Fitting a nanobody to the flagellar brake protein YcgR

A glutamate sits in a loop of YcgR, the flagellar brake protein of Thauera aminoaromatica, offering its carboxylate to any hydrogen bond donor nearby. The starting nanobody meets it with CDR2, one of its binding loops. Every statement about binding here comes from a predicted score for the interface, and the structures too are computed, not measured.

The target sequence: MAELSTPSPASPAPLDGGRGDELEKFTLRGARQILQLLQDLITHRGLITAHTGGGHSFMTAVLKVDEERGRVVLDPSPDPQANRRALAAPRLTCVTQLDGIRIQFPLVGLGEGQDKGRPALFAPLPAEMLRLQRREFYRLQVPLAHELSCLLKAEDLARKPVEVSARVIDIGAGGVAVVVPTGAAEFVIGGTLPACRLALPDGEPIELDLEVRNLNRQTQRNGTEQLRVGLRFAALPRAADTRIQRYIFKTERALNAKARGGL

The starting nanobody: DVQLVESGGGLVQAGGSLRLSCAASGFTFSSYAMYWGRQAPGKGREWVSGISSGGGSTAYASSVKGRFTISRDNAKNTLYLQMNNLKPEDTALYYCAKQEWYSGEFPYWGQGTQVTVSS

A model of the two together, with the target as the first chain:
Amino acid sequence: MAELSTPSPASPAPLDGGRGDELEKFTLRGARQILQLLQDLITHRGLITAHTGGGHSFMTAVLKVDEERGRVVLDPSPDPQANRRALAAPRLTCVTQLDGIRIQFPLVGLGEGQDKGRPALFAPLPAEMLRLQRREFYRLQVPLAHELSCLLKAEDLARKPVEVSARVIDIGAGGVAVVVPTGAAEFVIGGTLPACRLALPDGEPIELDLEVRNLNRQTQRNGTEQLRVGLRFAALPRAADTRIQRYIFKTERALNAKARGGL
Amino acid sequence: DVQLVESGGGLVQAGGSLRLSCAASGFTFSSYAMYWGRQAPGKGREWVSGISSGGGSTAYASSVKGRFTISRDNAKNTLYLQMNNLKPEDTALYYCAKQEWYSGEFPYWGQGTQVTVSS
């Protein structure tokens, strides 16, 4: 039908990602701080996911910082198409992790060239870098083998109560993300779901109240539609909080042991 | 092609009532949750209320709960906000908004209708 999206990728809408003011306290704008953080990424050989828009991304790394010219030097992709998309993009959104802290920064004005005879990508130093403390925003990706579920008490299209068993895909100190079949229940951002039940591997399910924070429709590879529901814990009892944090810690430790410890 | 047109604003004394409407076109209205937001002079946008696609679930900001009622008429492609016991702090430009399903962002909202509450 009609063209729906003509403009370049824009900042998140205020209602959806209207937490920009919450992120301000994690935003670095000092030149010294930015240079030091980039240098730390170089030292730790951090892999960066560079998002070019339209759902496309490629893996890169900061190779060096050219302080005299005010530029960062990035590793090009081995895929020429990825490099072309990156050069055509109005900006890159770079995302990485350093010691469990999420790092995010924009690069604009990306160009190509050579660094000591080897192909490289160049951009001016970012004007800001976001450094999110992992403890505050950490979400454990739930291993499929754990089969964590949350029983949601919601309403269907006919306004009748319905219980929906939803698979938990991530969990953190402040909430969970779940997936449900499209049409299984009615949800609205800001709505509350009282007396839901979160099933952890050990012990009885935890009864808790949830608030809907975001909704995304997803189409699976097989064409099946599902709904991703972001849920915040409302007024979580101390005992329940303790059980959730213990689950996260135990699972994270097990995953880190398999990935080989370090750093 | 998505179009949201708000109406029903105006000047009202504190304690009074207004009913806002949002006429929707260019999409299947009954398939989307809909939202009201507002922006007071010199302030950022504030979420006010939301309603699910079938009308089965509603949500309100704490500042308006008990005073405002969101509703929809899917046969008429229209969203409503009944505002009772209005206060001077409710003075704002009110707009309706539609979520984009796959991104989860809100790139569609109307131009808004002004509500002014005098003391």

Numbering runs sequentially along each chain, not by an antibody scheme. The glutamate is target E186, which hydrogen bonds with binder S52, S53 and G54. In CDR1, Y35 rests against target V188 and I189, while in CDR3, W101 lies against target R217.

The first trial changes the binder's S to H at position 53, E to D at 100 and Y to E at 102. S53 bonds to target E186 through both side chain and backbone. In CDR3, E100 has no steady partner and Y102 grazes target N216 and R217. The variant underperforms the starting design in silico. It has no reliable pose, so contacts cannot say which mutation is responsible.

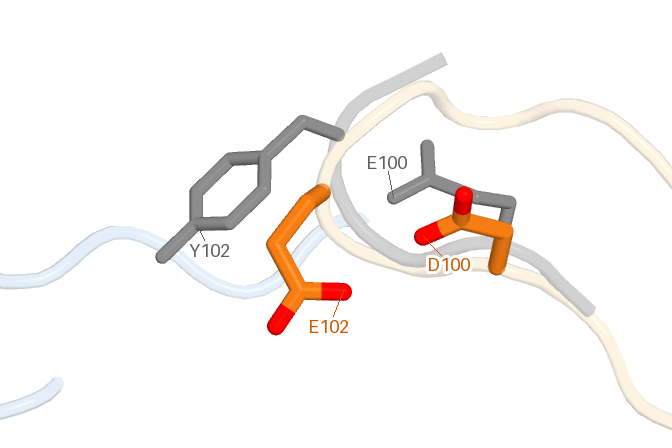
Y to E at 102 and E to D at 100, with the old binder laid onto the new pose, old side chains gray and new ones orange; target residues, blue in close-ups, are too distant to be drawn. Throughout, dashed lines are the polar contacts of just the one model drawn; the description keeps to bonds found in a majority of the models.

The second trial stays within CDR3: E to D at 100, S to D at 103 and G to S at 104. S103 brushes target N216, and G104 brushes L215 and N216. The set is predicted to impair binding severely, so the starting design remains the parent, the best design so far. No dependable pose emerges. A new charge or the loss of glycine's flexibility could be at fault, but neither is tested alone.

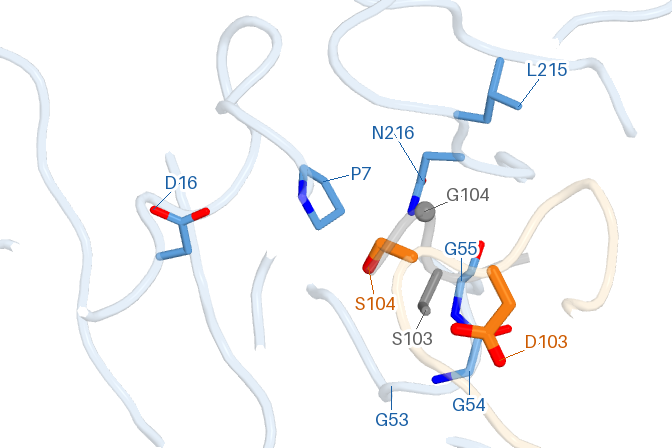
S to D at 103 and G to S at 104, with target residues including L215 and N216.

The third trial changes W to Y at position 101, where the indole leans on target R217. This variant outperforms the parent in silico and replaces it. In a shifted pose, Y101 nestles against target L215, R217 and L227, and its backbone hydrogen bonds with that of R217, although binder G54 loses its bond to E186. The smaller ring probably fits better among the leucines, letting the loop approach the target's strand.

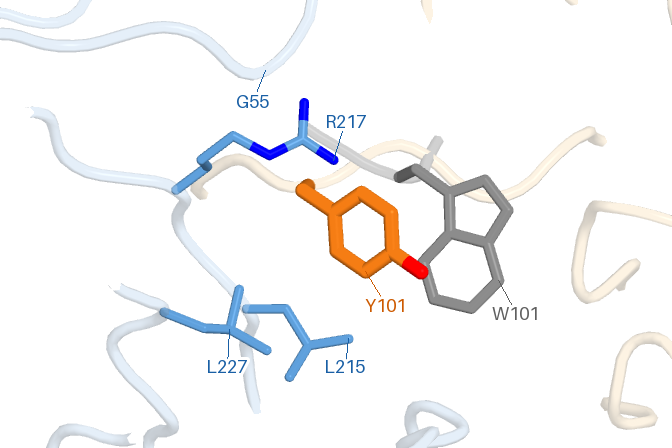
W to Y at 101, with target G55, L215, R217 and L227.

The fourth trial combines E to D at 100, Y back to W at 101 and G to S at 104. In the parent, E100 is unengaged, Y101 sits among target L215, R217 and L227, and G104 skims target P14. The result is expected to be a much weaker binder. It cannot be placed with confidence, though giving up the tyrosine plausibly contributes.

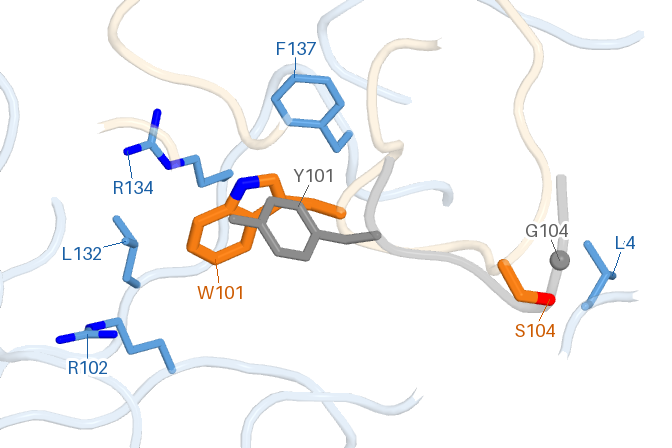
Y to W at 101 and G to S at 104, the old binder overlaid on the new pose, with target residues including R102, L132 and R134.

The fifth trial joins A to V at position 33 with E to D at 100 and Y to W at 101. A33, in CDR1, lightly touches target E186 and V188. By the score, this design is far inferior. Its pose is uncertain, and any crowding from the branched valine cannot be separated from the CDR3 mutations.

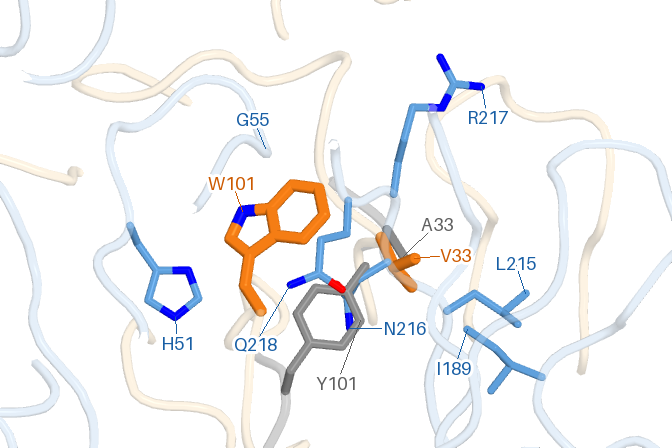
Y to W at 101 and A to V at 33, overlaid on the new pose, with target residues including I189, L215 and R217.

The sixth trial changes E to T at 100, Y to W at 101 and Y to E at 102. The parent's Y102 lies over target G54 and G55 and shares a backbone hydrogen bond with target L215. The variant underperforms by a wide margin in silico. Again the pose is unresolved, but replacing both tyrosines may remove much of the loop's footing.

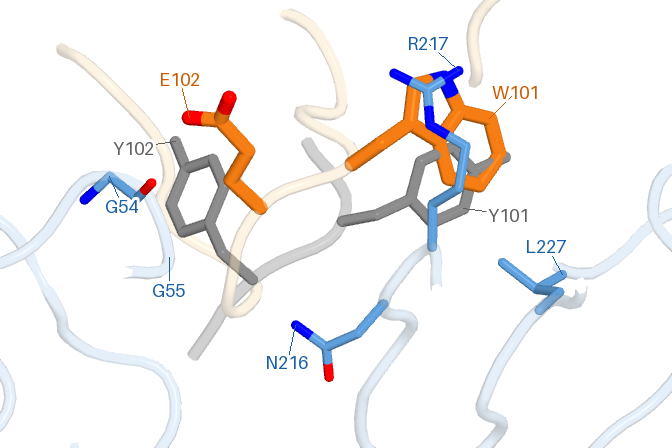
Y to W at 101 and Y to E at 102, overlaid on the new pose, with target residues including G54, G55 and R217.

The seventh trial brings S to R at position 57, with E to D at 100 and Y to W at 101. Binder S57, in CDR2, just reaches target E155. The combination is predicted to impair binding. R57 settles against target E155 and E186, a reasonable home for a positive charge. W101 keeps the contacts with target R217 but no longer meets L215 or L227, a loss that may outweigh the gains elsewhere.

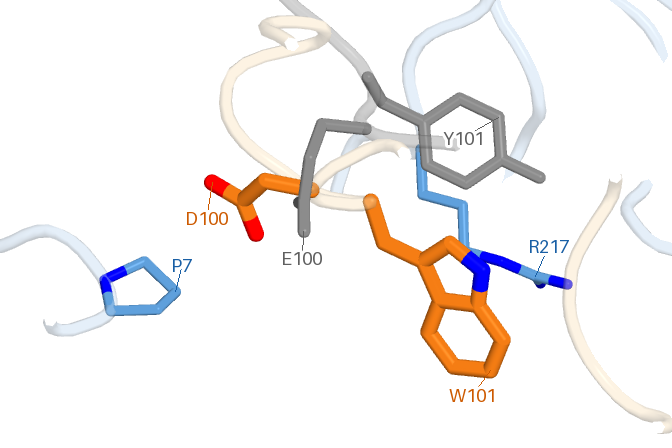
Y to W at 101 and E to D at 100, overlaid on the new pose, with target P7 and R217.

The eighth trial changes E to D at 100, S to W at 103 and E to T at 105. Neither glutamate has a steady partner, and S103 only grazes target P14, L215 and N216. This design is far superior by the score and becomes the parent, with all three mutations carried forward.

The pose shifts, and W103 presses against target Q104 and L130, its backbone bonding to Q104. D100 brushes target L215, T105 brushes L23, and binder S31 and S52 gain hydrogen bonds to target R217 and E186 respectively. The broad indole may cover surface that serine cannot reach, and shedding a negative charge may help, but no mutation can be credited alone.

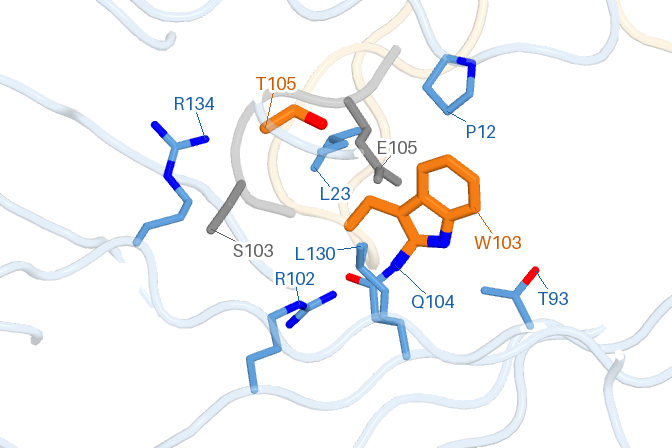
S to W at 103 and E to T at 105, overlaid on the new pose, with target residues including L23, Q104 and L130.

The ninth trial changes Y to L at position 102. The tyrosine now rests on target H51 and T93, with backbone bonds to target R102 and Q104. Predicted binding is essentially unchanged, and the parent stays. Leucine contacts target H51 and V95, and its backbone bonds to R102 and N216, suggesting that a sizeable nonpolar side chain can stand in for the ring.

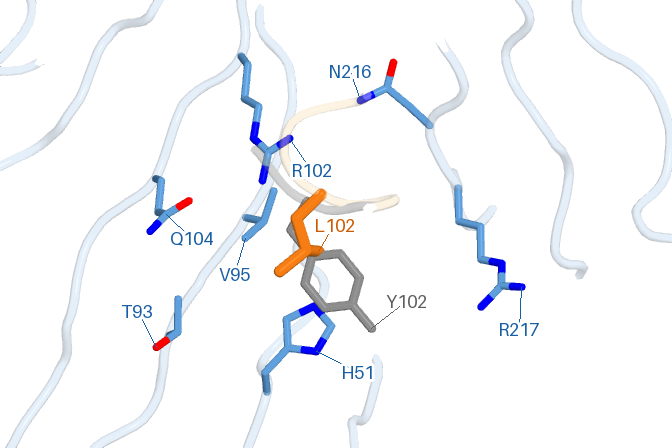
Y to L at 102, with target residues including H51, T93 and V95.

The tenth trial changes T to Y at position 105, where threonine makes glancing contact with target L23. The variant is probably inferior by the score and is not kept. The ring reaches target P12, P14 and L23, and new contacts form elsewhere, but binder F106 comes away from target I189. Added contact near the target's N-terminus may be a poor trade for that hydrophobic pairing.

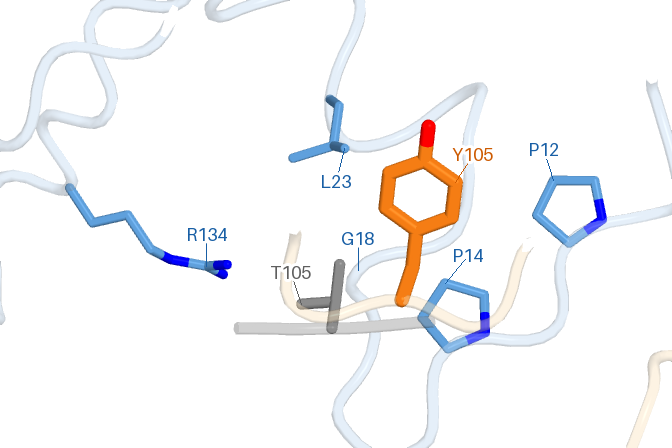
T to Y at 105, with target residues including P12, P14 and L23.

The eleventh trial changes P to S at position 107, a CDR3 proline that sits against target P12. The mutation is predicted to improve binding and passes into the parent. Serine itself only skims target D16, but in the adjusted pose binder Q99 hydrogen bonds to the backbone of target L215, while F106 and framework W109 leave target L15 and A13. Releasing proline's constraint on the backbone may let the loop settle more comfortably.

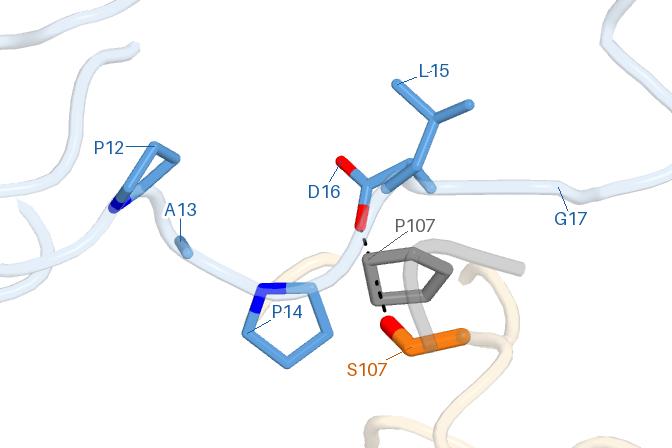
P to S at 107, with target residues P12 through G17.

The twelfth trial changes Y to E at 102, S to D at 107 and Y to S at 108. Y102 lies on target H51 and T93, S107 is near target D16, and Y108, at the end of CDR3, has no lasting contact. The design is expected to be a weaker binder than the parent. E102 hydrogen bonds to target S57 but leaves H51 and T93, and D107 meets target G54. Binder Q99 loses its bond to L215, and W103 and F106 slip off target Q104 and I189. The added acids may draw the loop out of its seat.

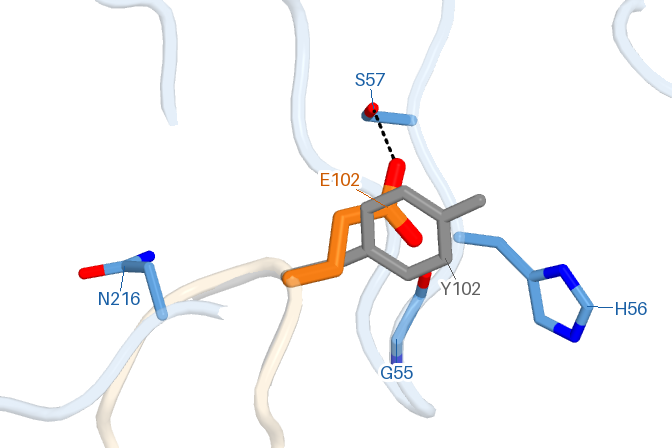
Y to E at 102, overlaid on the new pose, with target G55, H56, S57 and N216.

The thirteenth trial pairs Y to E at 102 with T to S at 105 and S back to P at 107. In this parent, T105 lightly touches target D16, G18, L23 and I189. The variant underperforms in silico. E102 keeps a backbone bond to target N216 but none of the ring's packing, and S105 and P107 make only faint contacts. The Q99 bond and the packing of W103 on Q104 vanish again. Both the glutamate and the restored proline are plausible causes.

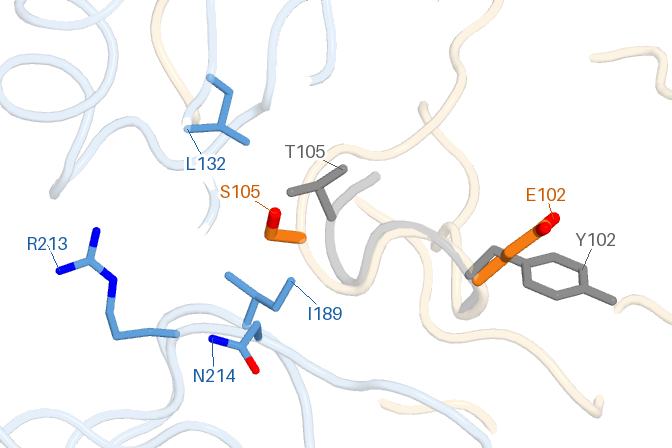
Y to E at 102 and T to S at 105, overlaid on the new pose, with target L132, I189, R213 and N214.

The fourteenth trial changes Y to E at 102, S to P at 107 and Y to I at 108. Of the old residues, only Y102 is firmly engaged, at target H51, T93 and N216. The score rates this design inferior to the parent. E102 retains just the backbone bond, P107 and I108 find no steady partner, and W103 parts from target Q104. Glutamate seems a poor substitute for a ring or a leucine here, although it is never tried alone.

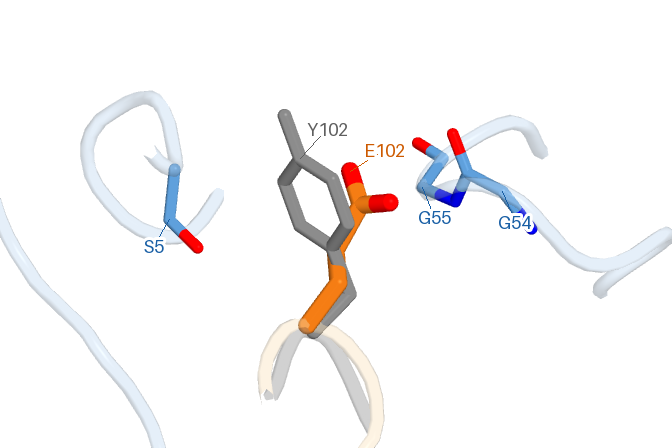
Y to E at 102, overlaid on the new pose, with target S5, G54 and G55.

The best design is therefore that of the eleventh trial, which is expected to be a far stronger binder than the start. Its mutations all lie in CDR3: E to D at 100, W to Y at 101, S to W at 103, E to T at 105 and P to S at 107.

Its sequence: DVQLVESGGGLVQAGGSLRLSCAASGFTFSSYAMYWGRQAPGKGREWVSGISSGGGSTAYASSVKGRFTISRDNAKNTLYLQMNNLKPEDTALYYCAKQDYYWGTFSYWGQGTQVTVSS

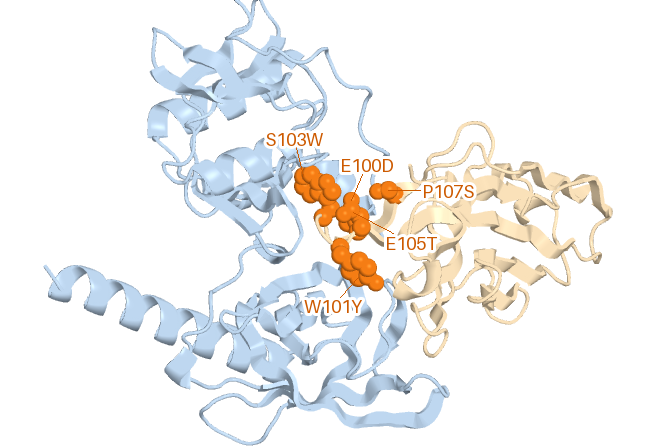
The whole final complex, with the target pale blue, the binder pale orange and the side chains that differ from the start as orange spheres.

The predictions favor a binder that holds both the target's loop around E186 and its strand from L215 to R217. At the loop, small CDR2 residues offer hydrogen bonds to E186, while binder Y35, W47 and F106 cover target V188, I189 and G190. Along the strand, binder Q99 and the backbones of Y101, Y102 and G104 supply hydrogen bonds.

For side chains, they favor tyrosine at 101 against target L215, R217 and L227, tyrosine or leucine at 102 against target H51, and serine over proline at 107. Tryptophan at 103, which ends up against target R91 and Q104, is favored in company with D100 and T105. They argue against tryptophan at 101, probably against tyrosine at 105 and, on the evidence of combined mutations only, against glutamate at 102 or serine in place of G104.